# A nanobody along the strand edge of an anti-sigma factor antagonist

Let's begin with a serine. It sat at the end of a strand in our target, an anti-sigma factor antagonist from Nocardioides, where both CDR2 and CDR3 of the starting nanobody hydrogen-bonded to it.

Target sequence: MQTTRTFTMAVSGDLDLEGALRLREAVCRQLAPDVAADVTMDLTDVRFIDCSGVGALLWTRRRVRDSGGTLVLSGGNRSVTRLLHPLGLSAVLSETRRLA

Starting nanobody: QVQLVESGGGSVQAGGSLRLSCAASGSISSFKAMGWFRQAPGKEREGVAALNTRTGRTYYANSVKGRFTVSLDNAKNTVYLQMNSLKPEDTALYYCAAPKDGFVITTSVWDGIYWGQGTQVTVSA

Modelled complex:
């Protein structure tokens, strides 16, 4: 009897070196490796991402897939989306700039 | 030391509404996130709603989407949970919480967080 958990993980800061480490720690706490989870990772509030951040996202995708789940990226500004697209990480871009 | 005090719980009939409040002894702006959790008798604690205190973005468990709204009033240093269309399944002890590190905000279980004592919500059929 397997239970697949479904939830959102929203990143609330930059995915630079420090952010990548904090993301990896959060994933380890939230995603047991033997329990399948369908995760939406919300990048709406991420202003900046570098190679460390991309590495953490790729690592997360592998971890989720190894457990039998799926990772979907959501949100992200144009610069984040441009960086992630060639690496096979897809995201649904959502823009709500006019609303406070 | 941070103290969180929940209020606004009570008994209502199915379809009713309640608004929970969470007052903080320190400035809520010092936390990057605030959230609501609940625990029904015999069940594990589950996340209900979360809010990014800087951006105001809100996140909800699937079981409450469209019925519950979390909000922040900085002037009153208080976080609210508006609960509409309540169901008997919503019966639980509701907790306000703030994570020590809100870099990743989730509607799952938070580790290393501050908890209030909880406020009881009972929904009768």

Every structure and every effect on binding here was a computer's judgement, not a measurement. Numbering runs sequentially along each chain, without an antibody scheme.

That serine was the target's Ser12. The nanobody's CDR3 ran along the same strand, resting Phe103 against the neighbouring helix. Each mutant was built on the running best and compared with it. Mutated residues always belong to the nanobody, and their contact partners to the target.

## The strand edge

First came Ile105 to Val and Gly112 to Tyr, both in CDR3: probably a better binder, and our new running best. Valine kept the backbone hydrogen bond to Ala10, and the tyrosine found no steady partner. The nanobody's Asp111 now packed against Gln30, but the contacts offered no clear explanation.

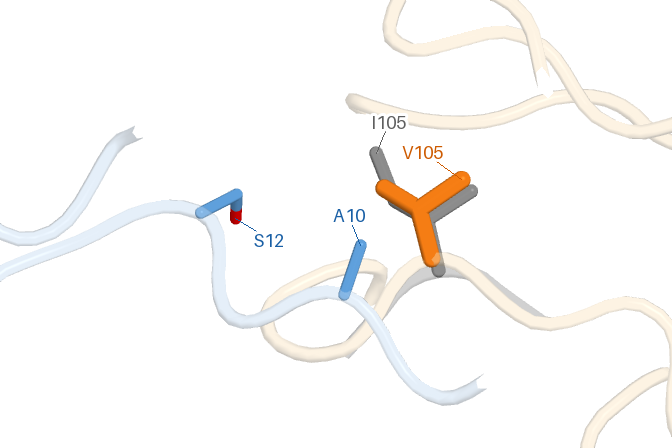
Ile105 to Val beside Ala10 and Ser12, with the old side chain gray, the new one orange and target residues blue. In every panel, a dashed line is a polar contact in that particular model; the description keeps to bonds found in a majority of the models.

With Arg54 to Gly, Ser108 to Gly and Ile113 to Val, predicted binding weakened sharply. The glycines gave up a CDR2 hydrogen bond to Ser12 and packing against Phe7, while position 113 had no steady contact either way. The pose shifted, breaking the salt bridges to the target's Arg22 and Asp45.

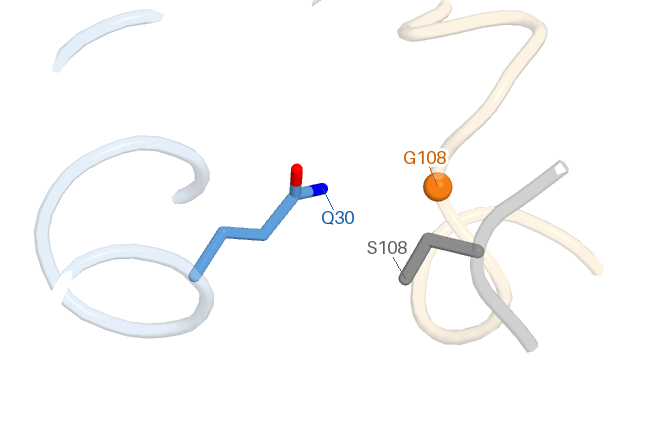
Ser108 to Gly near Gln30, with the old binder laid onto the new pose.

Here's the takeaway for Gly56 to Arg, Val105 to Ile and Asp111 to Glu: modelled binding improved, and all three were carried forward. The longer glutamate kept the salt bridge to Arg29 and added a hydrogen bond to Gln30, while isoleucine packed against Ser12. Either may have helped; Arg56 had no steady partner.

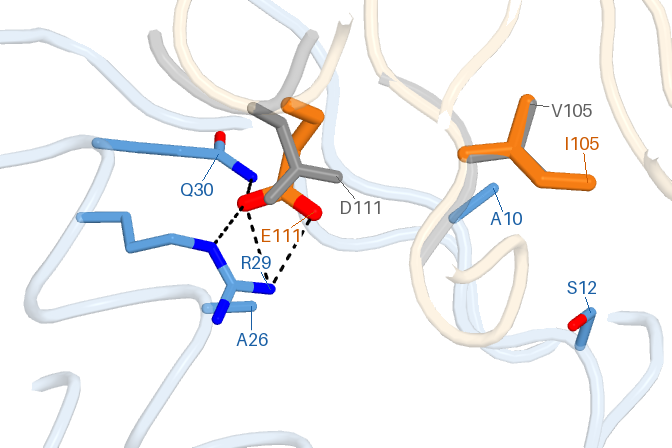
Asp111 to Glu and Val105 to Ile, with Ala10, Ser12, Arg29 and Gln30.

Under Gly102 to Lys and Thr106 to Arg, predicted affinity fell steeply, and no reliable pose emerged. Gly102 had hydrogen-bonded to Ser12, and Thr106 to Thr8 and Gln30. Long, positive side chains may have fitted poorly so close to the strand.

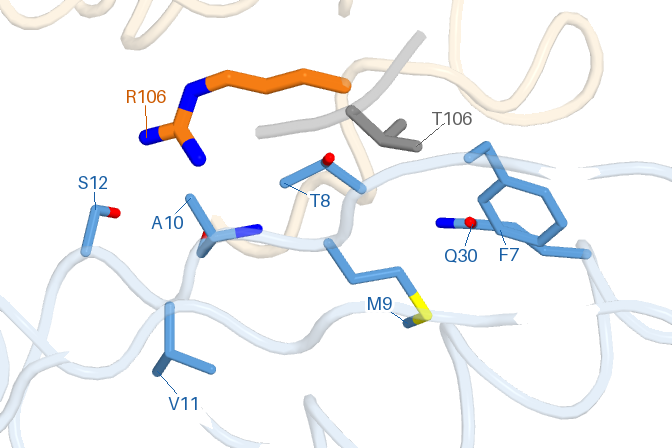
Thr106 to Arg near Thr8, Met9 and Gln30, laid onto the earlier design's pose.

## The face of the helix

Next, Arg57 to Ser and Phe103 to Leu: probably a far worse binder, and one that could not be placed with confidence. Arg57 had formed a salt bridge with Asp45, and the Phe103 ring had covered Val11, Gly13, Leu15, Gly19, Arg22 and Leu23. Glycines leave room for a flat ring, which leucine may have replaced poorly, though either mutation could have been responsible.

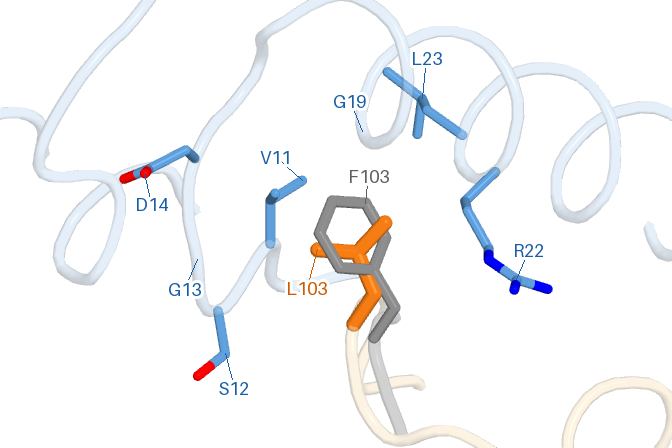
Phe103 to Leu among Val11, Gly13, Gly19, Arg22 and Leu23.

With Gly102 to Ala, Ser108 to Gly, Val109 to Ile and Glu111 to Leu, computed binding improved, giving a new running best. Leucine traded the Arg29 salt bridge for packing across Ala26, Arg29 and Gln30, plausibly because long polar side chains also offer greasy stems. Ala102 and Gly108 only grazed the target, but Ile109's backbone bonded to Gln30, and the nanobody's Thr107 now paired with Thr8.

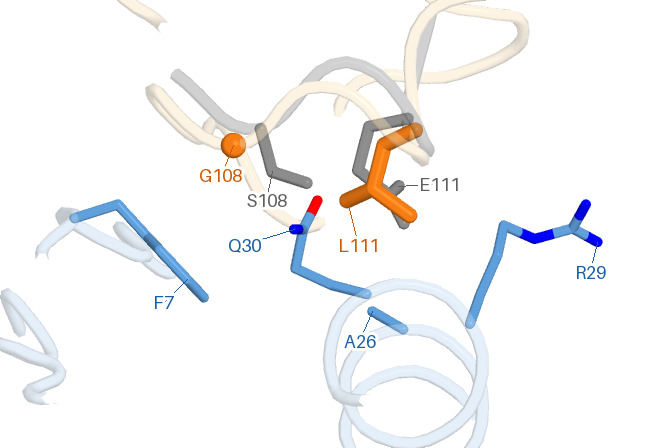
Glu111 to Leu and Ser108 to Gly, with Phe7, Ala26, Arg29 and Gln30.

The takeaway for Phe31 to Ile, Lys100 to Arg and Trp110 to Asn was that predicted binding held steady, so the running best stayed. Positions 31, in CDR1, and 100, in CDR3, had no steady contacts. Asparagine kept tryptophan's hold on Gln30 and added hydrogen bonds to the backbone of Arg29 and Gln30, suggesting that the big ring was dispensable.

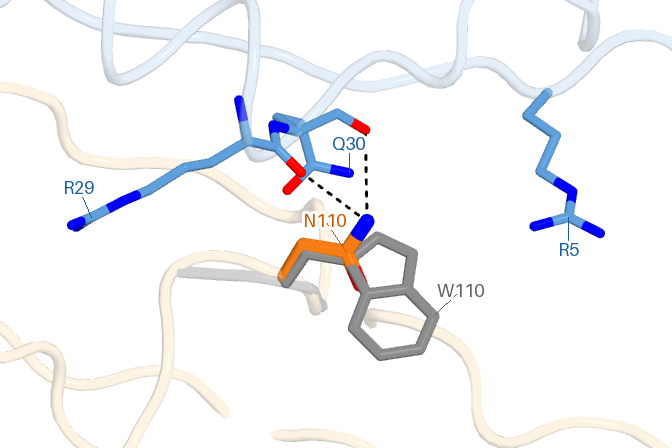
Trp110 to Asn beside Arg5, Arg29 and Gln30.

Under Asp101 to Tyr, Phe103 to Tyr, Ile109 to Thr and Trp110 to Asp, expected affinity went down. Tyr103 gained a hydrogen bond to Asp14's backbone but left Leu15, and Asp110 still held Gln30. Tyr101 forfeited the Arg22 salt bridge and Thr109 the bond to Gln30, losses that may have outweighed the gain.

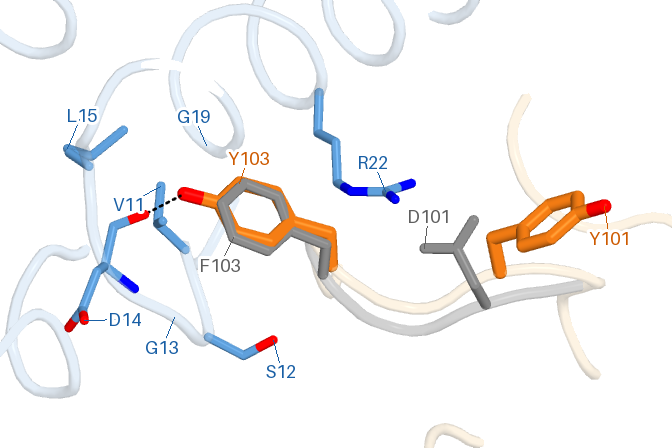
Phe103 to Tyr and Asp101 to Tyr, with Asp14, Leu15, Gly19 and Arg22.

Then Trp110 to Asn with Leu111 to Glu: probably a worse binder. Glutamate recovered the Arg29 salt bridge but let go of Ala26, and Asn110 bonded only to Arg29's backbone. Since that asparagine had been tolerated earlier, losing leucine's packing seemed the likelier cause.

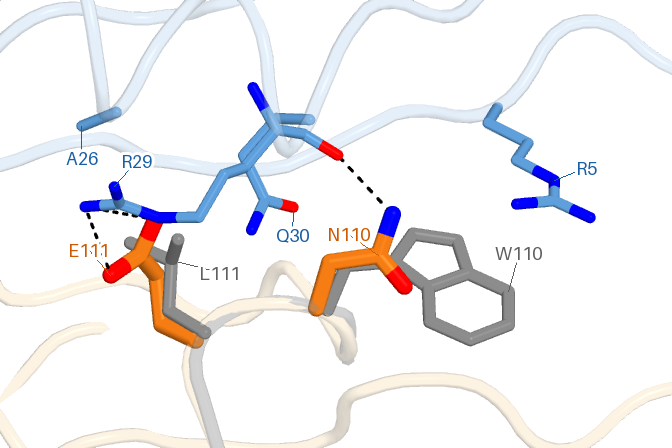
Leu111 to Glu and Trp110 to Asn, with Ala26, Arg29 and Gln30.

With Phe103 to Gly, Ile105 to Thr and Leu111 to Glu, predicted binding weakened greatly, leaving no trustworthy pose. The mutations stripped hydrophobic bulk from both helix contacts and from the residue paired with Ala10, perhaps leaving too little to anchor CDR3.

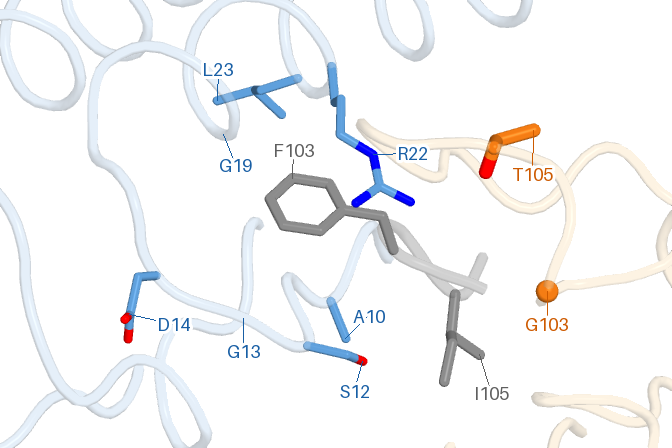
Phe103 to Gly and Ile105 to Thr near Ala10, Gly19 and Arg22, laid onto the earlier design's pose.

Here's the takeaway for Phe31 to Ile, Lys100 to Arg, Ile105 to Val and Trp110 to Asn: modelled binding improved, and this became the running best. The other three mutations together had been neutral, so valine made the difference in this background. Its unchanged bond to Ala10 did not explain why. Asn110 again bonded to the helix end, and CDR2 gained contacts with the target's Ser12 and Leu99, although Arg100 lay near the like charge of Arg29.

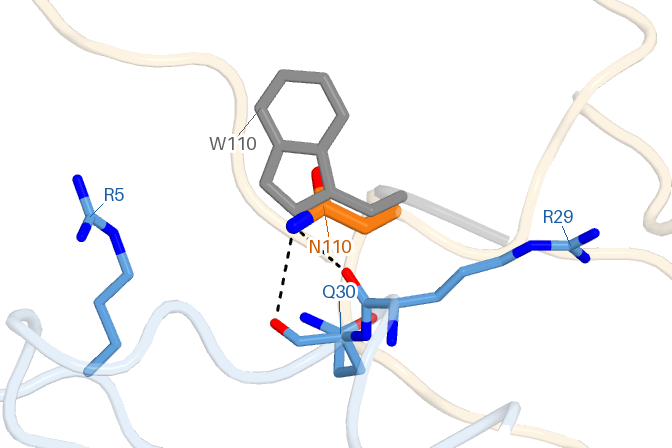
Trp110 to Asn with Arg5, Arg29 and Gln30.

## The sheet and the target's tail

Under Arg57 to Asp, Tyr59 to Lys and Thr106 to Val, predicted affinity plunged, and the pose became uncertain. Arg57 had paired with Asp45, which an aspartate would be expected to repel. Tyr59 had covered Thr8, Ala10 and Thr96, and valine lacked the hydroxyl with which Thr106 had bonded to Thr8.

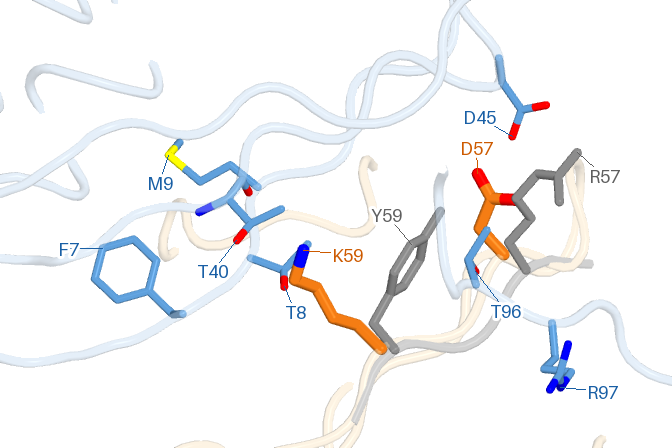
Arg57 to Asp and Tyr59 to Lys near Thr8, Asp45 and Thr96, laid onto the earlier design's pose.

Now Thr107 to Tyr, Ile109 to Asn and Leu111 to Gln: probably a much worse binder, with no dependable pose. Tyrosine replaced a small residue hydrogen-bonded to Thr8, and glutamine put a polar group where leucine had packed on the helix. Either could have hurt; Ile109 had only brushed Gln30.

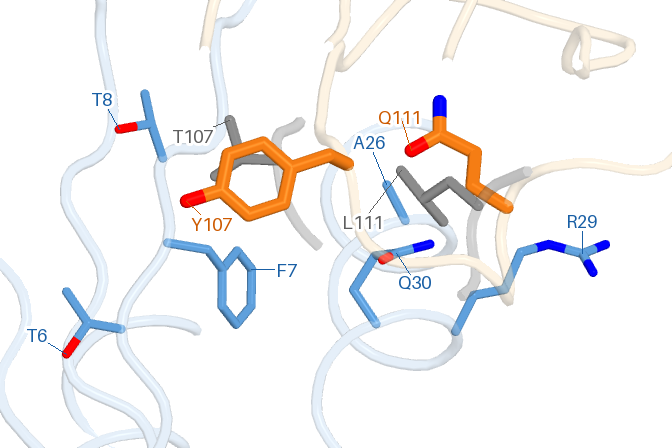
Leu111 to Gln and Thr107 to Tyr, with Thr8, Ala26, Arg29 and Gln30.

With Arg54 to Lys, Arg56 to Val, Tyr59 to Arg and Arg100 to Lys, computed binding weakened greatly. Lys54 lost Ser12, and Val56 released Leu99 and Ala100 in the target's tail. Arg59 gained a salt bridge to Asp42 but left Ala10 and Thr96. Neither that bridge nor Lys100's escape from Arg29 apparently made up for CDR2's looser grip.

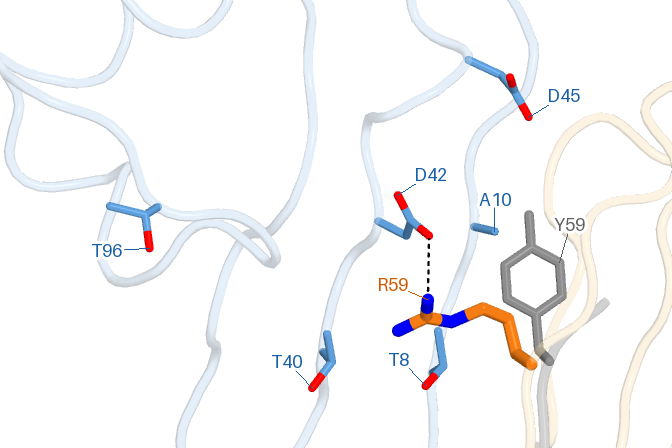
Tyr59 to Arg among Thr8, Ala10, Asp42 and Thr96.

The takeaway for Leu51 to Phe, Arg54 to Lys, Thr107 to Ser and Leu111 to Gly was a severe deterioration in predicted binding. Serine preserved the bonds to Thr8. However, Phe51 lost Leu99, Lys54 lost Ser12, and glycine had no side chain to lay on the helix, so the damage may have been spread over both loops.

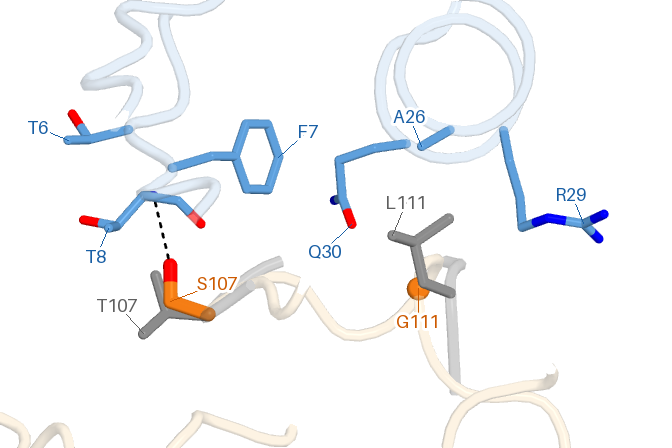
Thr107 to Ser and Leu111 to Gly, with Thr8, Ala26, Arg29 and Gln30.

## The ends of the helix

Under Asn110 to Asp and Leu111 to Val, expected affinity dropped a long way. Aspartate gained a salt bridge to Arg5, but lacking an amide donor, it lost the side-chain bonds to the backbone of Arg29 and Gln30. Valine seemed too short, barely reaching the helix.

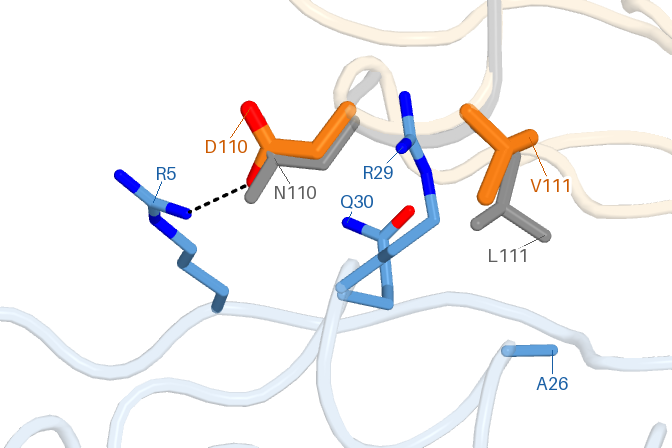
Asn110 to Asp and Leu111 to Val, with Arg5, Ala26, Arg29 and Gln30.

Then Arg56 to Gln, Phe103 to Trp, Val104 to Met and Gly108 to Gln: probably a far worse binder. Trp103 extended to Leu15 and Leu23, Met104 kept Met9 and Ala26, and Gln108 bonded to Arg5. Yet Gln56 released the target's tail, and other CDR2 contacts with Leu99 and Ser12 vanished, which may have cost more than CDR3 gained.

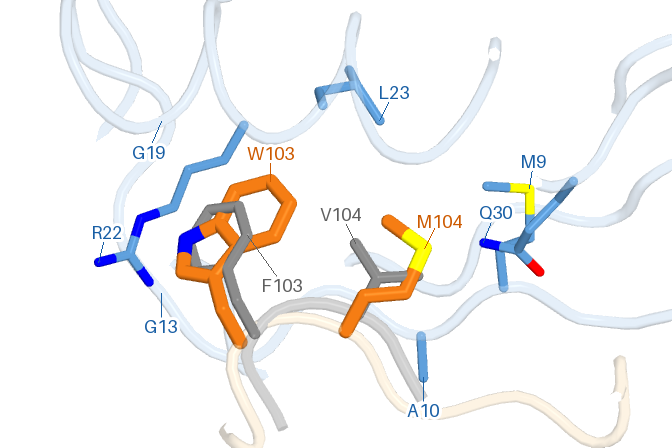
Phe103 to Trp and Val104 to Met, with Met9, Gly19, Arg22 and Leu23.

## What this target wants

The overall best was the mutant that combined Ile31, Arg100, Val105 and Asn110 with the inherited Arg56, Ala102, Gly108, Ile109, Leu111 and Tyr112. It had a confidently modelled interface and was predicted to bind far better than the start.

Final nanobody: QVQLVESGGGSVQAGGSLRLSCAASGSISSIKAMGWFRQAPGKEREGVAALNTRTRRTYYANSVKGRFTVSLDNAKNTVYLQMNSLKPEDTALYYCAAPRDAFVVTTGINLYIYWGQGTQVTVSA

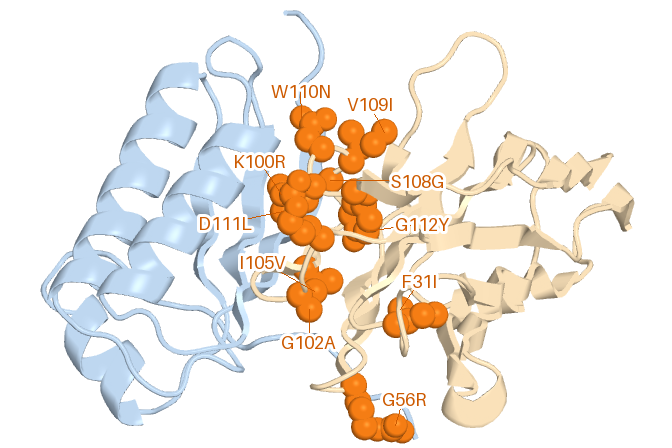
The whole final complex, target pale blue and binder pale orange, with side chains that differ from the start as orange spheres.

Mutations came in groups, so most lessons were inferences. The predictions favored a CDR3 paired with the target's strand from Thr8 to Ser12, with a small residue at 102, valine at 104, valine or isoleucine at 105, and threonines at 106 and 107. Along the helix, they favored Phe103 over Gly19, Asp101 opposite Arg22, Leu111 across Ala26, Arg29 and Gln30, and asparagine or tryptophan at 110. In CDR2, they favored Arg54 near Ser12, Leu51 and Arg56 against the tail, Arg57 opposite Asp45, and Tyr59 on the sheet.

They argued against long or bulky side chains at 102, 106 and 107, an acid at 57, replacing Phe103, and shrinking Leu111 or making it polar. They also discouraged giving up packing or hydrogen bonds just to gain a salt bridge.